# Building a nanobody against a helix-turn-helix protein, one change at a time

The target is a helix-turn-helix domain-containing protein from Carnobacterium.

Target sequence: MQQVAEWKTVKEVAAHFKVSTKTIYRWTNDRNNPLPNDRKDSIIRIDLIEADNWFKNKSLAGGKVNK

The binder is a nanobody, and this is the starting design: QVKLEESGGGLVQAGGSLRLSCAASGSLSEFMAVGWFRQAPGKEREFVADIMINIDKTYYADSVKGRFTIYRDNYKNTVYLQMNSLKPEDTAVYYCNAMDLDTLERYWGQGTQVTVSS

The structures here are predicted, and every verdict on binding was computed from those predictions, not measured at the bench.

## The three loops against W27 and L60

The first variant carried M32Y, Y59I and D102Y, numbering residues sequentially along each chain. In the parent sequence, M32 in CDR1 lay against the target's W27, W54, F55 and K58. Y59, at the end of CDR2, rested on K56 and S59. D102 in CDR3 hydrogen-bonded to T23 and leaned on R26. The combined change was predicted to hurt. The model could not place this variant with confidence, so its contacts can't say which of the three was to blame. The parent sequence stayed as it was.

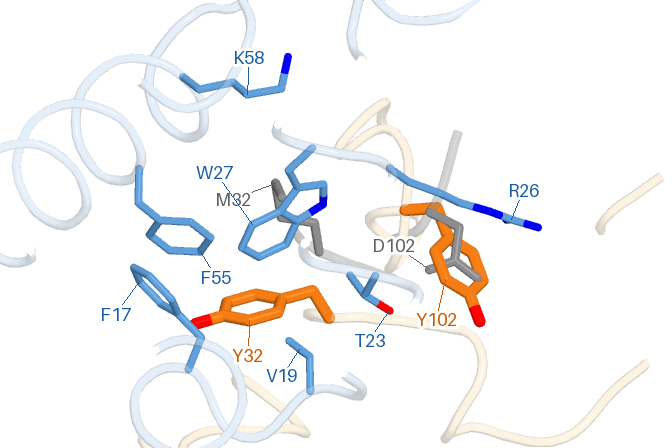
M32Y and D102Y near the target's F17, V19, T23, R26, W27, F55 and K58, with the old side chains in gray, the new ones in orange and the target in blue. Each close-up shows one of several predicted models, with close polar atoms joined by dashes; the text goes by what most predictions agree on, which may be fewer bonds.

The next variant stayed within CDR3: D102T, L104P and R106W. D102 had the T23 and R26 contacts just described. L104 sat against the target's W54 and K58, while the side chain of R106 hydrogen-bonded to the backbone of L60 and lay along that residue. Effect on the binder's predicted hold on the target: looser. Again the model settled on no trustworthy placement. Proline restricts a loop's backbone, which may have contributed, but the three changes can't be separated. None was kept.

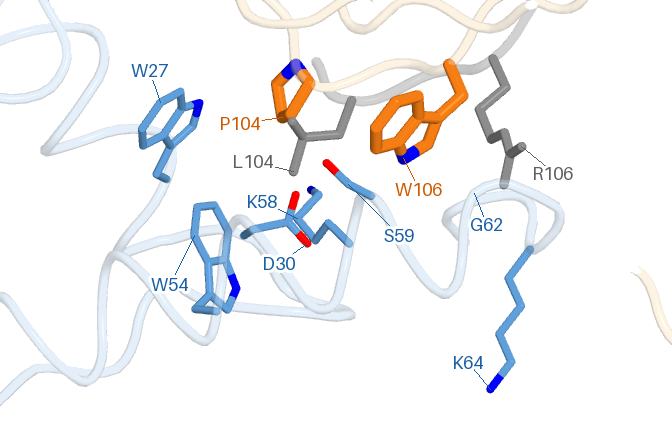
L104P and R106W beside the target's W27, D30, W54, K58, S59, G62 and K64.

D50Y, N97W and D102Q came next. The D50 side chain in CDR2 hydrogen-bonded to the backbone of the target's L60, and N97, at the start of CDR3, also rested on L60. D102 still faced T23 and R26. The predicted effect, judged against the parent sequence, was neutral. The binder shifted in its modelled pose: Y50 now met F55 and S59, W97 met S59, and Q102 hydrogen-bonded to both T23 and R26, with its backbone bonding to W27. M32 and M52 each gained F17, but M32 lost K58 and M52 lost S59. Gains and losses may simply have cancelled. The parent sequence was retained.

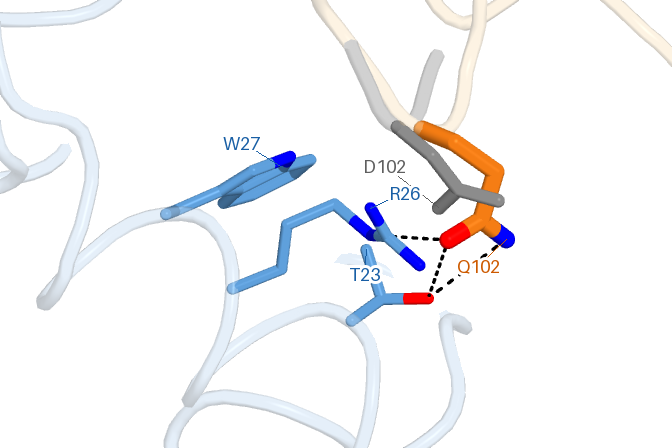
D102Q facing the target's T23, R26 and W27.

## CDR1 and the helix face from K22 to W27

V34I was a single change at the inner end of CDR1, where V34 only grazed the target's L60. The V34I nanobody was likely on par with the parent sequence, by prediction. I34 made no lasting contact with the target. Adding one small carbon group at a spot that contributed so little would be expected to matter little. The change was not carried forward.

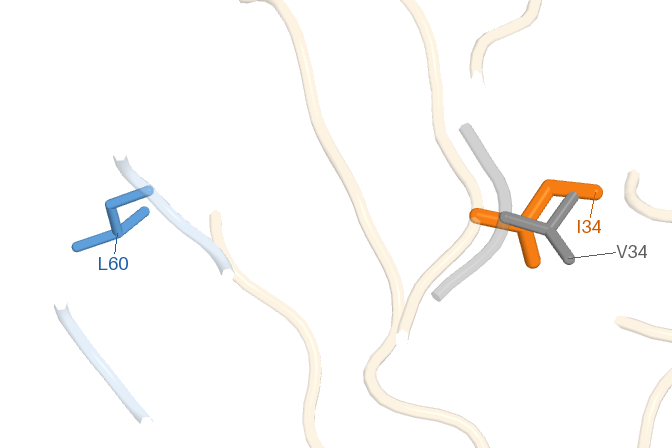
V34I near the target's L60.

The next variant combined M32L, D50T and D102Y. The parent residues were the same ones met above: M32 over W27, W54, F55 and K58; D50 bonded to the L60 backbone; D102 by T23 and R26. In comparison to the parent sequence, this binder showed a large predicted gain in affinity for the target. L32 kept W27 and F55 but gave up W54 and K58, and T50 made only light contact with S59 and L60. Y102 spread across K22, T23 and R26. Nearby, the backbone of T103 picked up a hydrogen bond to R26, and the R106 side chain gained one to the backbone of K58. A plausible reason is the broader surface that tyrosine offers this helix, though the credit belongs to the trio. All three changes entered the parent sequence.

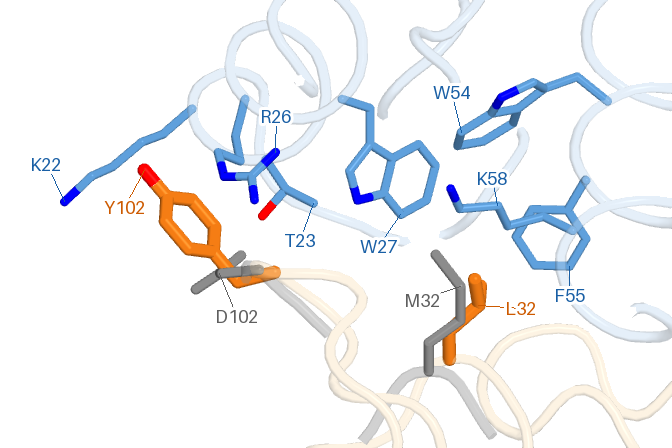
D102Y and M32L against the target's K22, T23, R26, W27, W54, F55 and K58.

F31L followed, also in CDR1. F31 had no lasting contact with the target. In the predictions, the F31L form performed on a par with the parent sequence. L31 touched nothing on the target either, which fits the flat result. F31 stayed.

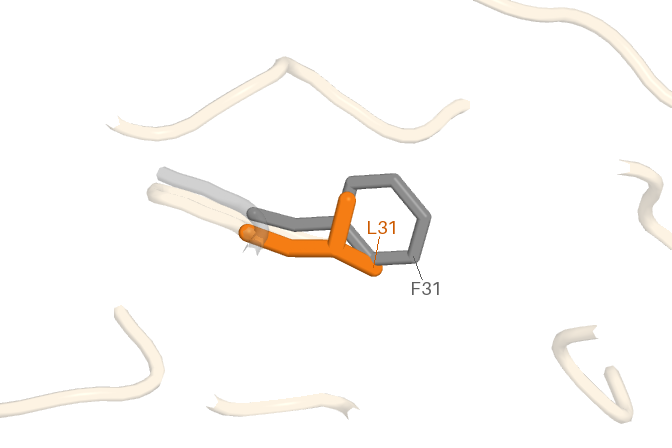
F31L, with no target residue close enough to be drawn.

## Side chains around F55, W27 and R26

The next variant joined M52R in CDR2 to L101I and L104I in CDR3. M52 lay against the target's F55, K56 and S59. L101 rested on V19, and its backbone hydrogen-bonded to W27. L104 nestled among W27, D30, W54 and K58. The combination was predicted to hurt badly. No reliable placement emerged, so the contacts don't explain the loss. One possibility is that the positive charge of R52 sat poorly near K56. The parent sequence stood.

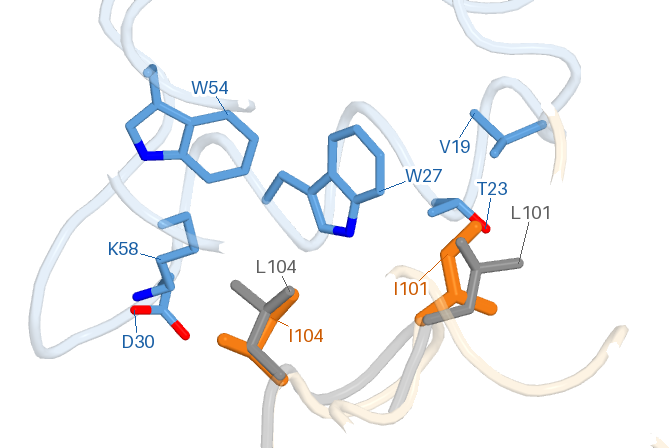
L101I and L104I, with the variant laid onto the earlier design's pose, near the target's V19, T23, W27, D30, W54 and K58.

Position 52 was then changed alone, with M52A. The methionine still covered F55, K56 and S59. Effect on the predicted hold: tighter. A52 kept only F55, but T50 gained a side-chain hydrogen bond to the backbone of S59, and Y59 now rested on S59 too. L104 lost K58. The smaller side chain may have given its neighbours room to settle. M52A joined the parent sequence.

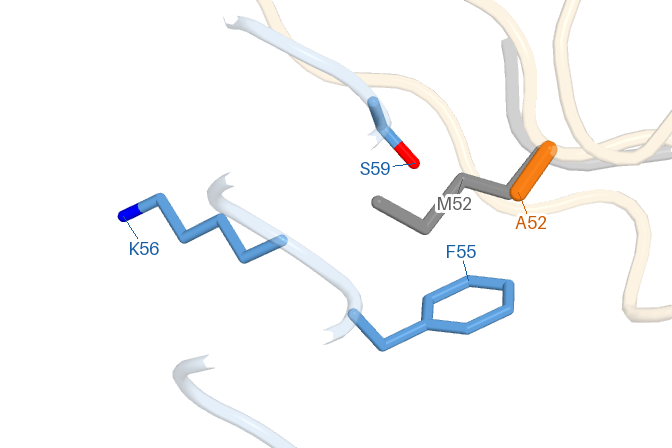
M52A near the target's F55, K56 and S59.

A33L, Y102D and T103E were tried together. A33 in CDR1 touched only S59, Y102 covered K22, T23 and R26, and the T103 backbone held its hydrogen bond to R26. The effect on predicted binding, judged against the parent sequence, was a reduction. L33 reached F55 and K58 as well as S59. D102 bonded to T23 and leaned on R26 but lost K22, while E103 only brushed D30 and the backbone bond to R26 was gone. Placing the acidic E103 by the acidic D30 may have been unfavourable, but the three effects are not separated here. None was kept.

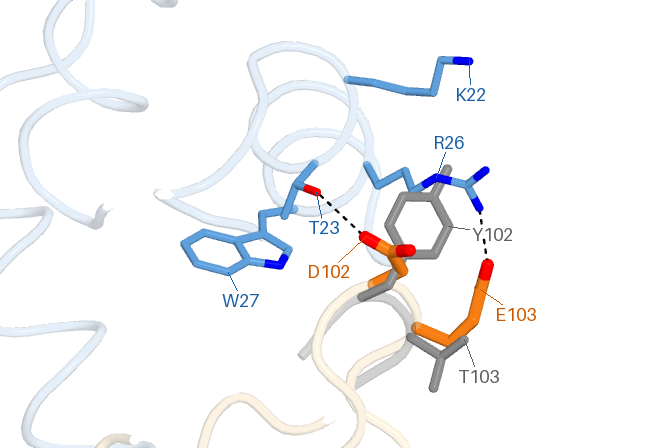
Y102D and T103E near the target's K22, T23, R26 and W27.

L101I was next, by itself. L101 rested on V19 and made its backbone hydrogen bond to W27. This binder was likely on par with the parent sequence. I101 reproduced both contacts, as might be expected from two greasy side chains of equal size. It also suggests that L101I alone did not sink the earlier trio with M52R and L104I. L101 remained.

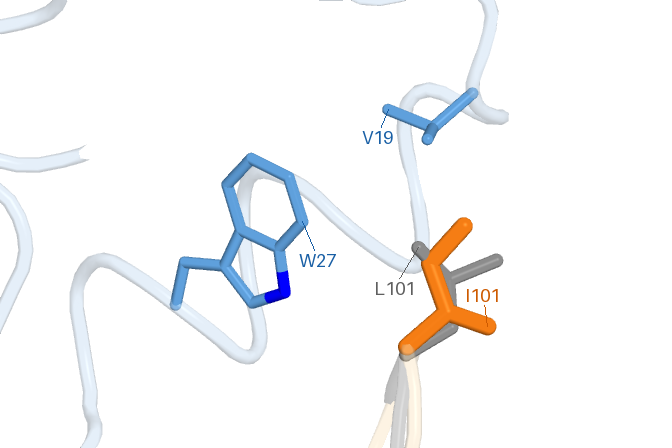
L101I near the target's V19 and W27.

## The edge of CDR2 and the tail of CDR3

With Y59L, the aromatic ring at the edge of CDR2 was replaced. Y59 rested on the target's K56, S59 and L60. In comparison to the parent sequence, the binder showed a predicted loss of affinity for the target. L59 kept K56 and L60 but lost S59, and the smaller contact area is a likely reason. Y59 was retained.

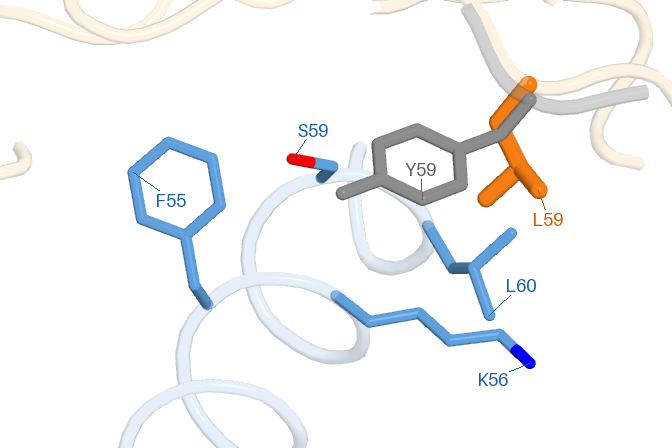
Y59L near the target's K56, S59, L60 and F55.

Y102T tested the CDR3 tyrosine on its own, where it covered K22, T23 and R26. Against the target, the Y102T form was predicted to perform worse than the parent sequence. T102 still met T23 and R26 but no longer reached K22, and the T103 backbone lost its bond to R26. A small side chain probably leaves too much of this helix face uncovered. Y102 stayed.

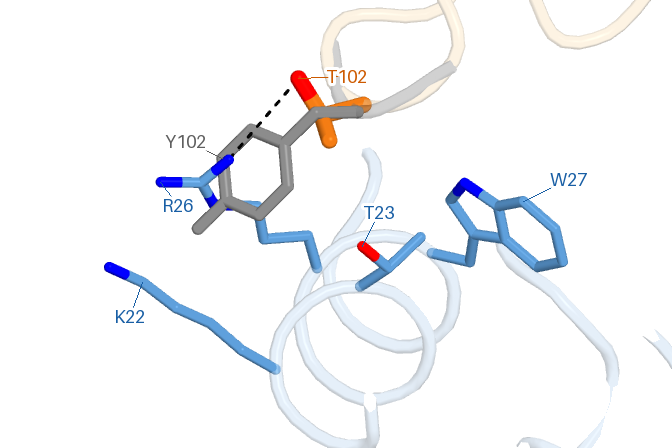
Y102T near the target's K22, T23, R26 and W27.

A33L and Y59L then appeared together with R106K. A33 touched S59; Y59 covered K56, S59 and L60. The R106 side chain hydrogen-bonded to the backbones of K58 and A61 and lay against A61 and G62. The combination was predicted to help. L33 gained F55 and K58, L59 kept only L60, and K106 made just light contact with A61 and G62. In the framework, F37 reached G63, and R45 formed hydrogen bonds to the backbones of G62 and K64. T50 lost its bond to S59, and L101 lost V19. The new framework contacts may have outweighed those losses. Since Y59L alone had looked worse, its value seems to depend on its companions. All three changes were carried forward.

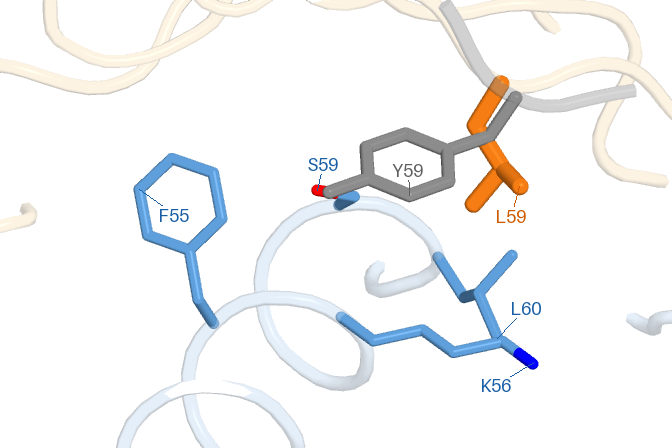
Y59L, from the variant with A33L and R106K, near the target's F55, K56, S59 and L60.

L59D returned to that position alone, where L59 now rested on L60. The change was predicted to hurt. D59 lost L60 and merely brushed S59. A charged side chain is a poor partner for a greasy leucine, which probably accounts for the result. L59 stayed.

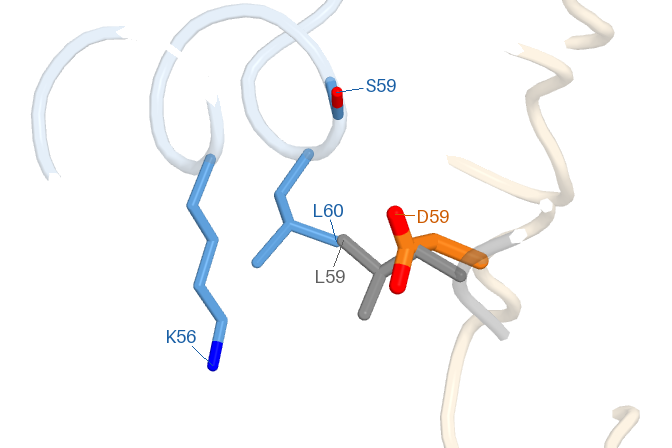
L59D near the target's K56, S59 and L60.

F31L, T58I and L101I made up the next variant. Neither F31 nor T58, in CDR2, had lasting contact with the target, and L101 kept its backbone bond to W27. Effect on the predicted hold: neither tighter nor looser. L31 and I58 remained idle, while I101 regained V19. K106 gained a side-chain bond to the backbone of A61, but L59 lost L60. These small exchanges may have balanced. The parent sequence was unchanged.

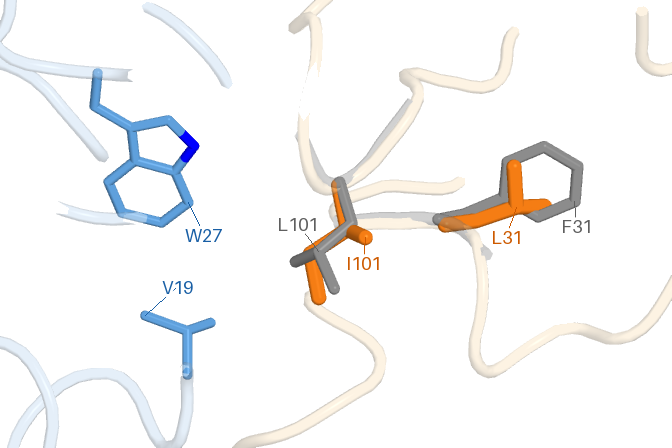
L101I and F31L near the target's V19 and W27.

L59I, L104I and K106T were combined next. L59 rested on L60, L104 sat among W27, D30 and W54, and K106 grazed A61 and G62. The effect on predicted binding, judged against the parent sequence, was a large reduction. I59 touched S59 and L60 only lightly, I104 swapped W54 for K58, and T106 met G62 and G63. F37 lost G63, and R45 lost both of its backbone bonds. That framework loss is a reasonable suspect, but no single change can be blamed. None was kept.

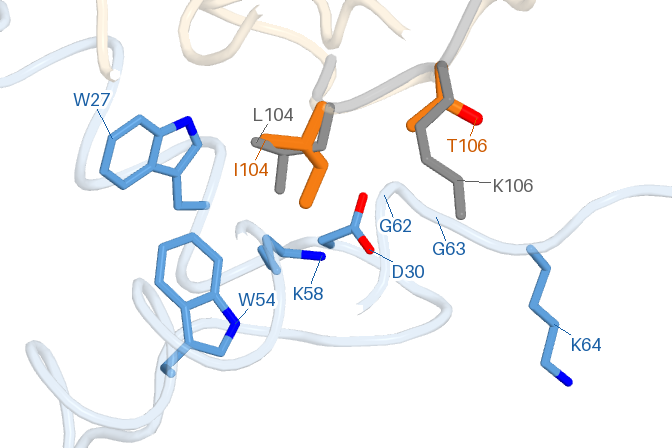
L104I and K106T near the target's W27, D30, W54, K58, G62, G63 and K64.

## Across all three loops again

L32Y, N54R and L59F touched CDR1 and CDR2. L32 covered W27 and F55, the N54 side chain hydrogen-bonded to the backbone of K18, and L59 rested on L60. This was likely a much poorer binder than the parent sequence. Yet Y32 gained F17, V19 and a bond to the F17 backbone, R54 kept the K18 bond, and F59 met F55, K56 and S59. K106 also gained bonds to the backbones of K58 and A61. Against that, the F37 and R45 contacts with G62, G63 and K64 disappeared. More contacts did not mean a better prediction, and the tally alone doesn't settle why. The parent sequence stayed.

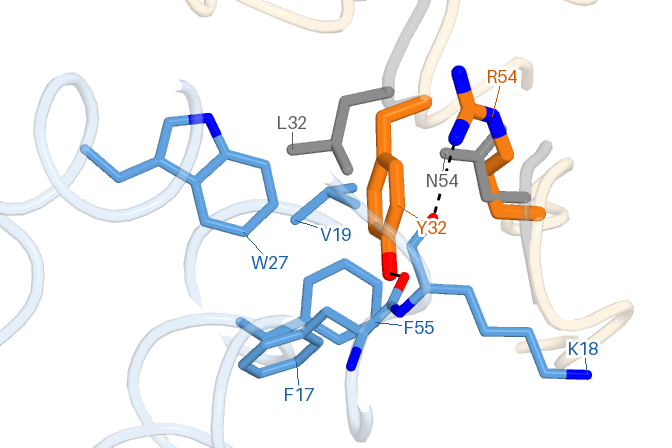
L32Y and N54R near the target's F17, K18, V19, W27 and F55.

N54A, L101M and Y102D came together. N54 held the K18 backbone, L101 bonded to W27 through its own backbone, and Y102 covered K22, T23 and R26. In comparison to the parent sequence, the binder showed a large predicted loss of affinity for the target. A54 only touched K18, since alanine's side chain cannot hydrogen-bond. M101 kept the W27 bond and added V19 and T23. D102 bonded to T23 and leaned on R26 but lost K22, and the T103 backbone bond to R26 vanished. The three shares can't be divided. None was kept.

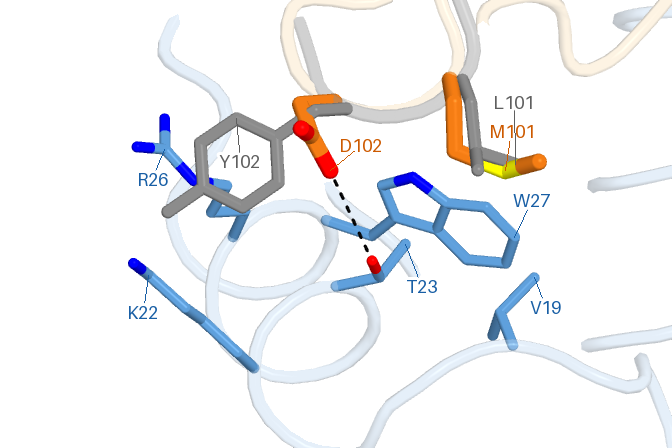
Y102D and L101M near the target's V19, K22, T23, R26 and W27.

Finally came L59Y, Y102D and K106R. L59 rested on L60, Y102 spanned K22, T23 and R26, and K106 lightly touched A61 and G62. Against the target, this form was predicted to perform far worse than the parent sequence. Y59 met F55, K56 and S59, and R106 bonded to the backbones of K58 and A61. D102 even formed a salt bridge with R26 and a hydrogen bond to T23. But K22 was lost, along with R45's bonds to G62 and K64 and E46's bond to N66. The new charge pairing evidently did not make up for the rest in the model. The parent sequence was left unchanged.

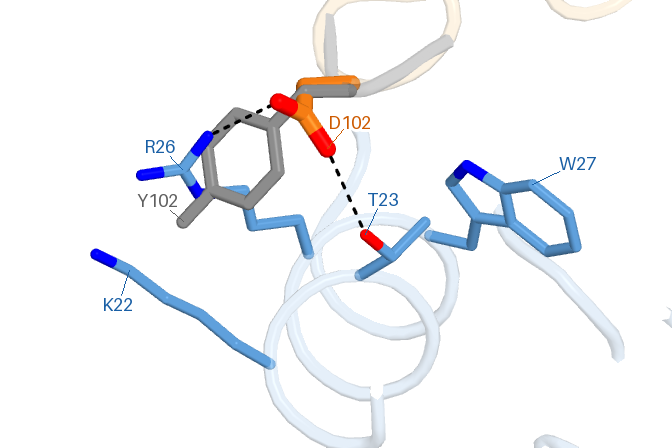
Y102D near the target's K22, T23, R26 and W27.

The best design overall is therefore the one reached with A33L, Y59L and R106K, which also carries M32L, D50T, M52A and D102Y. It is predicted to bind far better than the starting design.

Final design: QVKLEESGGGLVQAGGSLRLSCAASGSLSEFLLVGWFRQAPGKEREFVATIAINIDKTLYADSVKGRFTIYRDNYKNTVYLQMNSLKPEDTAVYYCNAMDLYTLEKYWGQGTQVTVSS

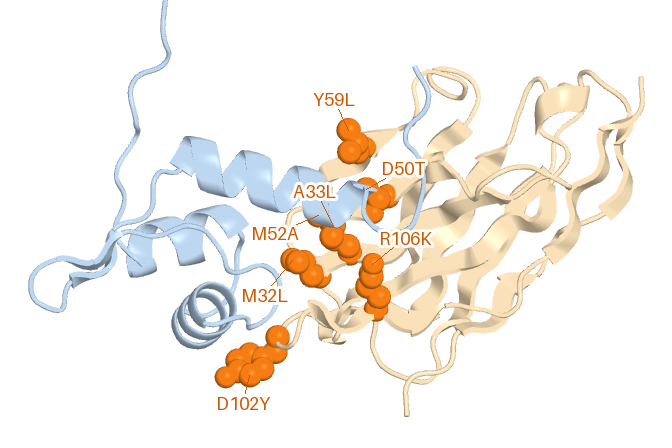
The whole final complex, with the target in pale blue, the binder in pale orange and the side chains that differ from the start as orange spheres.

## What this target wants from a binder

The predictions favor a broad aromatic side chain at position 102, lying over K22, T23 and R26. Once tyrosine was there, threonine alone looked worse, and aspartate appeared only in losing combinations, even when it paired with R26. Tyrosine's own success came with partners, and it also featured in a losing trio.

Around W27, W54 and F55, they favor compact, greasy side chains. L32 belongs to the best design, while tyrosine there appeared only in losing groups. A52 helped on its own; arginine there came with a loss. L104 is best left alone, since its replacements, proline and isoleucine, always accompanied losses. Position 101 is more forgiving: isoleucine was neutral alone, and its backbone bond to W27 survived.

Near S59 and L60, L33 and L59 suit the final design, but context matters: L59 hurt when introduced alone and was kept only alongside L33 and K106. Aspartate at 59 is one to avoid.

At the target's tail, from G62 to N66, the framework residues F37, R45, E46 and F47 do the holding. Changes nearby should leave their contacts intact. N54, whose side chain holds the K18 backbone, is also worth keeping, though its replacements were never tested alone. Positions 31, 34 and 58 offer little to gain, as the changes tried there made no predicted difference.